User: The target is a nuclear transport factor 2 family protein: MYSLILLTIVDNEQCHEHKKRNPTQHIVNINIQSMNEISLNSENYIKIENVIRRYLDILYKGDIDLIEKVFLKEATVNSVTDGKIISIDMVGFRERIATRSSPESSGEKRDDKIIMIDISSPTTAMARVECMILKNHYTDYLSLIKVNEKWGIISKVFHMNPET

The starting binder is a nanobody, with both chains numbered sequentially: QVQLQESGGGLVQAGGSLRLSCKASGIFLSDYGPTWYRQAPGKERELVALIRDDGSSETVDSVKGRFTISRDNVQNTVYLEMNNLKPEDTAVYYCNALHLFNLGKYWGQGTQVTVSS

The predicted pose of the binder on its target:
Amino acid sequence: MYSLILLTIVDNEQCHEHKKRNPTQHIVNINIQSMNEISLNSENYIKIENVIRRYLDILYKGDIDLIEKVFLKEATVNSVTDGKIISIDMVGFRERIATRSSPESSGEKRDDKIIMIDISSPTTAMARVECMILKNHYTDYLSLIKVNEKWGIISKVFHMNPET
Amino acid sequence: QVQLQESGGGLVQAGGSLRLSCKASGIFLSDYGPTWYRQAPGKERELVALIRDDGSSETVDSVKGRFTISRDNVQNTVYLEMNNLKPEDTAVYYCNALHLFNLGKYWGQGTQVTVSS
């Protein structure tokens, strides 16, 4: 008897809503928005990771045919070399890959990893990667943008660690 | 100061031979991938030959079997041996050096090759 009356009262309270805006409704809306953002970031993360994995294949395999699939044609590659800022375009980058032996052809063990992917918007991201190329250690900062539903690298800035 | 100096160009009759040299100073060519380019009048600069750090080499199809690239790291020099020259080989030939590990890149001033028919 008492339990049935309590259940009825609790049911009415659970069916209630605060007709005014209340903290509970605000919290639920925030959680739904956060879950949607996580889902979108997961899809973009997978796509960006695939672009970066193909980028690493360019470096390890010397696969110059992948360059156009990974980089935007407007992209640049940048570093400090001998105390000077040097920037090359995709023609220069292709030339550089083609004129050296590849780590794969030299029998070098593949050693690369993605350290971080940071997605700031539906169209903008960056990644940090590390790799061994011809026995030297590289840290790459990659900037990525999405154009026409396709992610591509727009900028590479890197450092070569001479200790390796 | 880094410098790439080409030499060995000139006027030669069709069917003749020339040997181009590119001597580097201020860098060690062993840290670079040297490449020969050429530019004919009114045309874009084009790759002719490259030699990699492992000693493998490539030539563009139009000169395959006629041109050979080689290097001498002791003399800090890269060579282009050109045989059976044709009038279409007439161009300014440029030496180029790309650093193997970073973005360093250098060009020579070029040397004229003229093949008379």

Model: Every structure and every effect on binding here is a model's prediction, with no assay behind it.

User: Tighter or looser binding after L100R in the nanobody?

Model: Far looser, by prediction. L100, in CDR3, rests against R100 in a target loop, and with arginine in its place the model finds no reliable binding arrangement. Setting one positive charge beside another may be the trouble. The starting design remains the current lead.

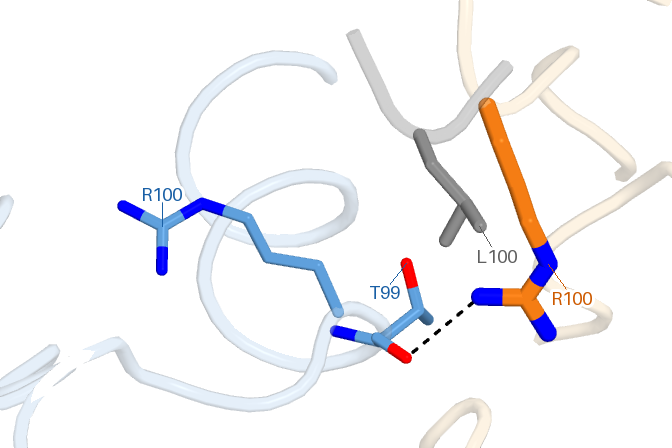
L100R near target T99 and R100, with the old side chain gray, the new one orange and the target's residues blue. The close-ups each come from a single predicted structure, whose polar contacts are dashed; the discussion ignores those that don't recur across predictions.

User: Does binding get worse or better with the L100W candidate?

Model: Much worse, the model predicts, and again it cannot place the binder with confidence. Tryptophan is uncharged, so repulsion cannot explain both results. The spot beside target R100 may suit a nonpolar side chain of modest size, and L100 stays.

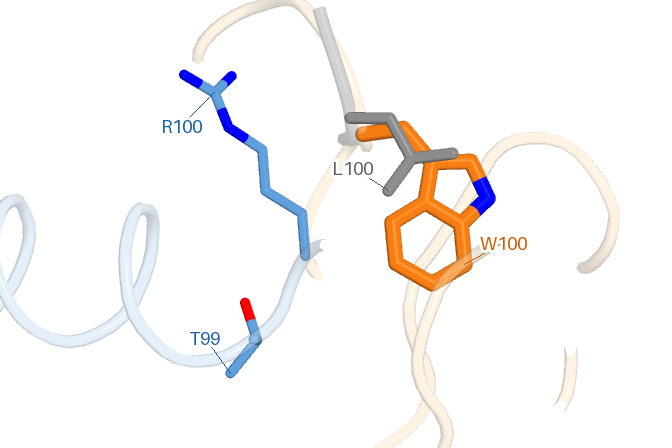
L100W near target T99 and R100.

User: Does D54G give the target a stronger partner than the current lead?

Model: No, a weaker one is predicted. D54, in CDR2, lies against target S101, while glycine makes no lasting contact. Elsewhere, binder F101 gains target M160, and binder N102 gains target F158 and a hydrogen bond to the V80 backbone. But binder Y37 and R52 lose their hydrogen bonds to target E95 and the A98 backbone, and binder L50 leaves target T99. A more flexible loop may let the binder slip along the target's helix, so D54 is kept.

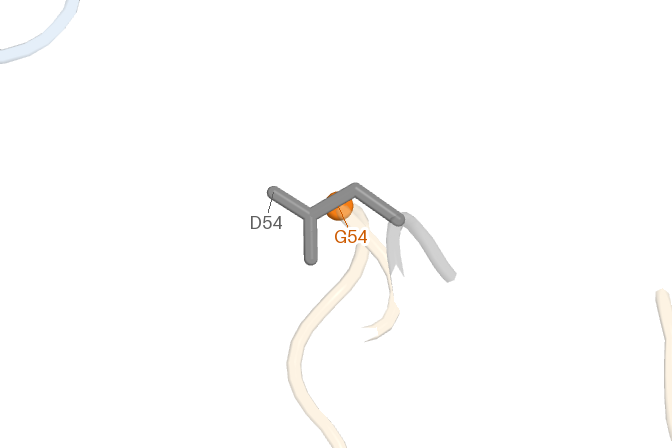
D54G, with the old binder laid onto the new pose and no target residue close enough to be drawn.

User: Does D54S hurt binding?

Model: Yes, it is predicted to hurt badly. Where aspartate touches target S101, serine leaves no dependable model of the complex. Both replacements remove a negative charge, which may help organize CDR2, though the contacts don't explain why serine fares worse than glycine.

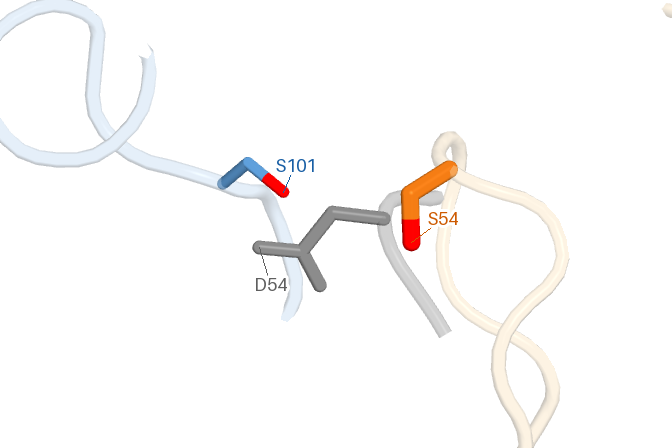
D54S near target S101.

User: Tighter or looser after K105S?

Model: Much looser in the prediction. The binder's K105, in CDR3, forms a salt bridge with E95 on the target's helix. Serine is short and neutral, and with it the binder's position becomes uncertain. That charge pair looks like an anchor, and the lead keeps it.

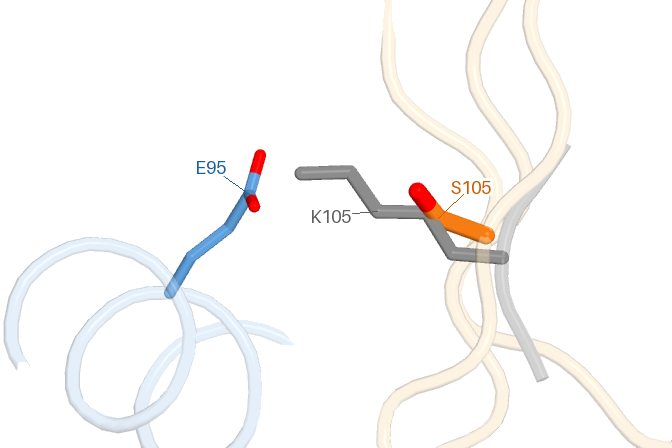
K105S near target E95, with the variant laid onto the earlier design's pose.

User: Is the H99D candidate worse or better?

Model: Far worse, according to the model, with no trustworthy pose. H99, in CDR3, hydrogen bonds to target R96 through its backbone. Aspartate might seem a natural partner for arginine, but that bond doesn't use the side chain, which may instead help shape the loop. H99 stays.

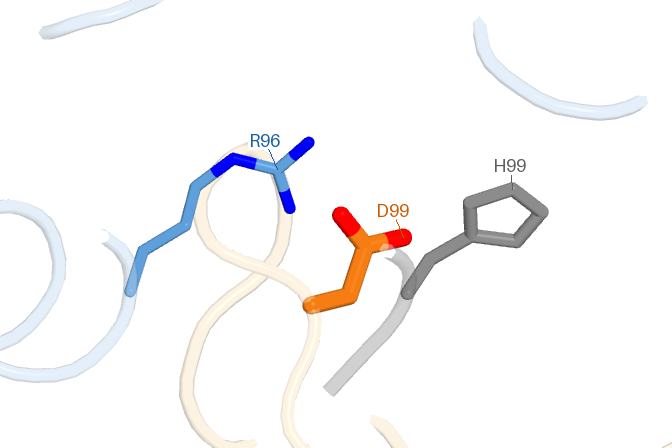
H99D near target R96.

User: Does L50Y make a stronger partner?

Model: No, a much weaker one is expected. L50, in CDR2, sits against T99 on the target's helix, and with tyrosine the model cannot settle on a complex. The larger ring probably crowds a close fit, so leucine remains.

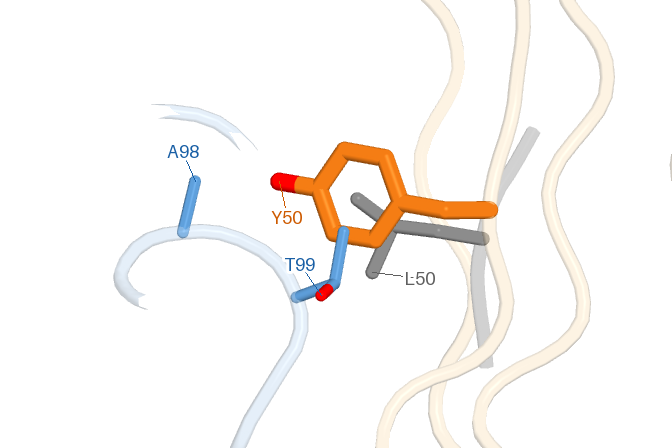
L50Y near target A98 and T99.

User: Does L98I hurt binding?

Model: No, it is predicted to help. In CDR3, L98 contacts target E95, R96 and T99, and isoleucine keeps E95 and R96 while giving up T99. The contacts alone don't explain the gain, although branching close to the backbone may steady the loop. This candidate becomes the current lead.

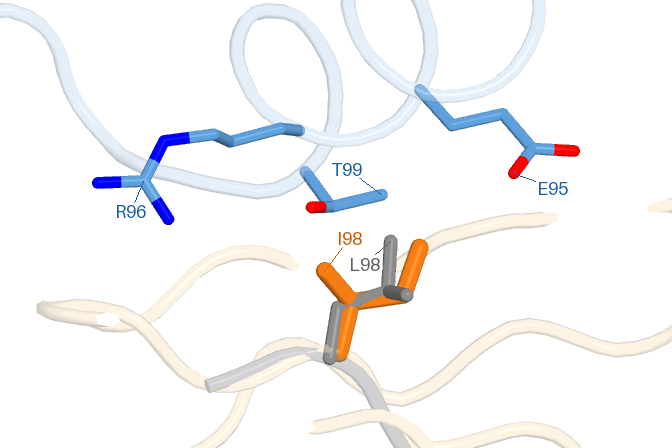
L98I near target E95, R96 and T99.

User: Tighter or looser after N102T?

Model: Neither, really, as modelled. At this CDR3 position, asparagine and threonine both lie against target T81 and both hydrogen bond to target R96 through the backbone. Either small polar residue seems to serve, and the lead keeps N102.

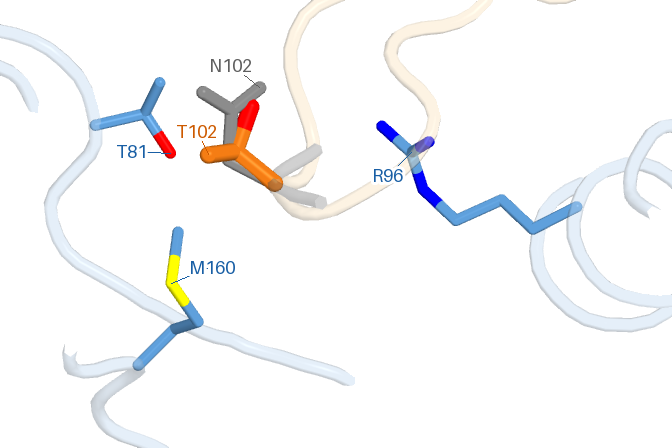
N102T near target T81, R96 and M160.

User: Does binding get worse or better with G104L + K105R?

Model: Better, the model predicts. In CDR3, G104 only grazes target I86, whereas leucine nestles against T81 and I86 on the target's strands. Arginine preserves lysine's salt bridge to target E95, and the binder's framework residue Y37 now also leans on E95. Covering more nonpolar surface is a plausible reason, but the replacements come together, so neither earns the credit alone. Both enter the current lead.

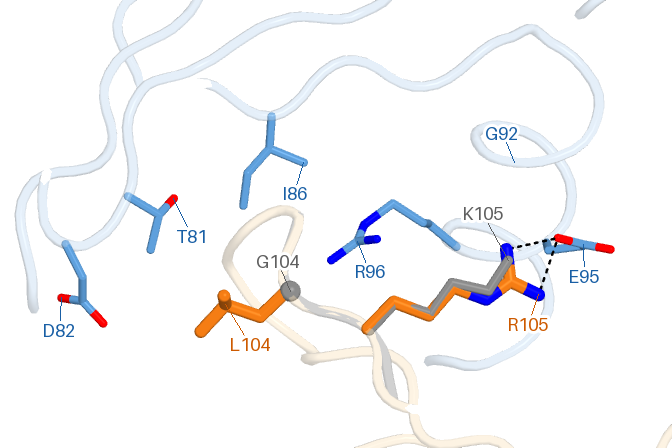
G104L + K105R near target T81, I86, E95 and R96.

User: Does R52Y give the target a stronger partner?

Model: No, a far weaker one by prediction. R52, in CDR2, hydrogen bonds to the backbone of target A98 and runs along T99 and R100, where the helix gives way to a loop. Tyrosine yields no convincing arrangement, perhaps because a rigid ring cannot copy arginine's flexible reach. R52 is retained.

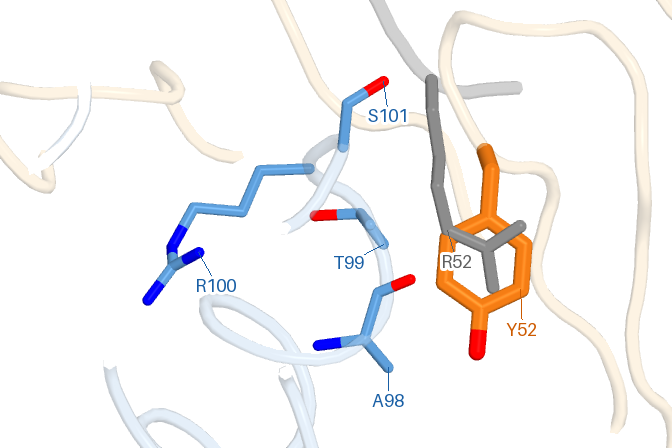
R52Y near target A98, T99, R100 and S101.

User: Does L103V + R105K hurt binding?

Model: Yes, severely in the prediction. L103, in CDR3, fits among target V77, N78, I86, I88, R96 and F158. The shorter valine reaches only I86, I88 and F158. Lysine at 105 still pairs with target E95, so an underfilled pocket at 103 is the likelier cause, though this candidate doesn't separate the two. Neither replacement is adopted.

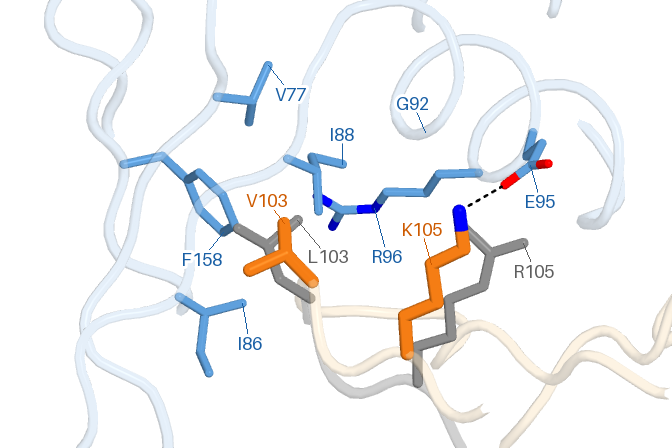
L103V + R105K near target V77, I86, I88, E95, R96 and F158.

User: Tighter or looser after H99Q?

Model: Far looser, as computed. In the current lead, H99 hardly meets target R96. With glutamine, the backbone there hydrogen bonds to R96, but neighboring binder L100 loses its backbone hydrogen bond to target R100. Taken with H99D, this suggests that histidine supports the shape of CDR3, and it stays.

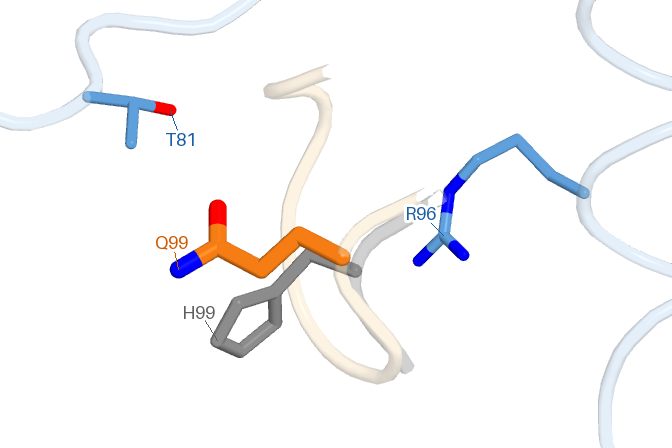
H99Q near target T81 and R96.

User: Is S30R + D53E + N102T worse or better?

Model: Most likely neither, since predicted binding is about the same. Binder position 30, in CDR1, makes no steady contact as serine or arginine. In CDR2, glutamate keeps aspartate's hydrogen bonds to target S101 and its backbone, and the longer side chain also rests against that serine. T102 repeats asparagine's contacts with target T81 and R96. The lead is unchanged.

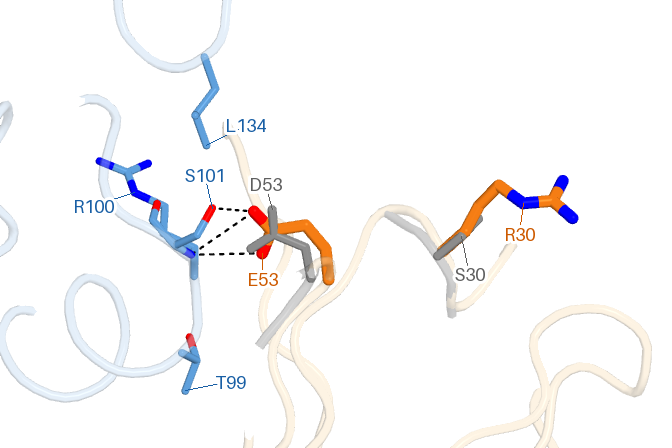
D53E and S30R, with target T99, R100, S101 and L134.

User: Does P34L + D53E + N102T make a stronger partner than the current lead?

Model: Yes, a stronger one is predicted. Binder E53 again adds packing to the hydrogen bonds with target S101, and T102 keeps the contacts with target T81 and R96, while binder D54 drops its contact with S101. Neither proline nor leucine at 34, in CDR1, holds onto the target. The previous candidate shares D53E and N102T without improving, which points toward P34L, perhaps through freeing the backbone or repacking the nanobody. That remains an inference, since P34L is not tried alone and S30R could be masking a gain. All three replacements enter the current lead.

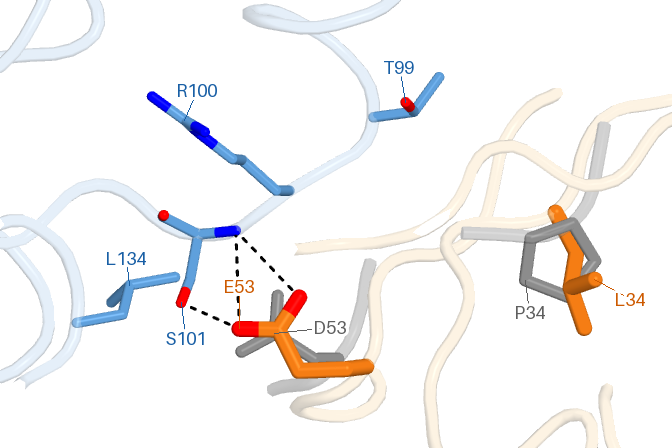
D53E and P34L, with target T99, R100, S101 and L134.

User: Does F101I + L103E hurt binding?

Model: Yes, it is predicted to hurt. In CDR3, isoleucine keeps F101's contact with target N136 and its backbone hydrogen bond to target Y138, and adds target L134 and M160. Glutamate at 103 forms a salt bridge with target R96 and still touches I86 and F158, but loses leucine's contacts with V77, N78 and I88. Binder R105 also gains target I88 and G92, including a hydrogen bond to the G92 backbone. Burying a charge in a largely nonpolar pocket may cost more than these additions repay, though F101I could share the blame. The lead stands.

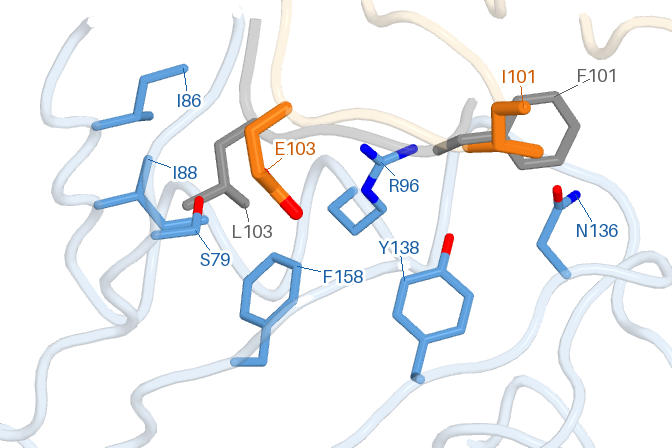
F101I + L103E near target I86, I88, R96, N136, Y138 and F158.

User: Which design comes out best overall?

Model: The one carrying P34L + D53E + L98I + N102T + G104L + K105R. It is predicted to bind far better than the starting nanobody, with a confidently modelled interface.

Its sequence is: QVQLQESGGGLVQAGGSLRLSCKASGIFLSDYGLTWYRQAPGKERELVALIREDGSSETVDSVKGRFTISRDNVQNTVYLEMNNLKPEDTAVYYCNAIHLFTLLRYWGQGTQVTVSS

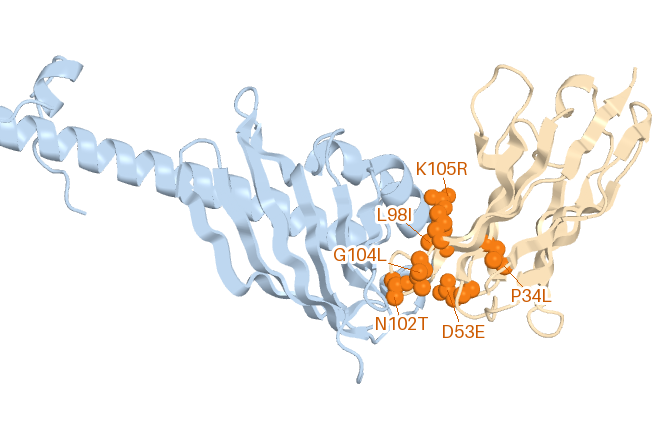
The whole final complex, with the target pale blue, the binder pale orange and the side chains that differ from the start as orange spheres.

User: What does this target want from a binder?

Model: The predictions favor a CDR3 that spans the target's helix and strands. They favor leucine at binder 103, filling the pocket around target V77, I86, I88 and F158, with leucine at 104 covering target T81 and I86. Along the helix, they favor isoleucine at binder 98 and a long positive side chain at 105 facing target E95, which binder Y37 also hydrogen bonds. Binder L100, F101 and T102 supply backbone hydrogen bonds to target R100, Y138 and R96, and asparagine serves about equally at 102.

In CDR2, the predictions favor leucine at 50 against target T99, arginine at 52 reaching the target's A98 backbone, and an acidic residue at 53 for target S101. Binder H99 and D54 are best kept despite little direct contact, and leucine at 34 may help indirectly.

They disfavor tyrosine at binder 50 or 52, arginine or tryptophan at 100, removing the charge at 54 or 105 and, with less certainty, a shorter or charged side chain at 103.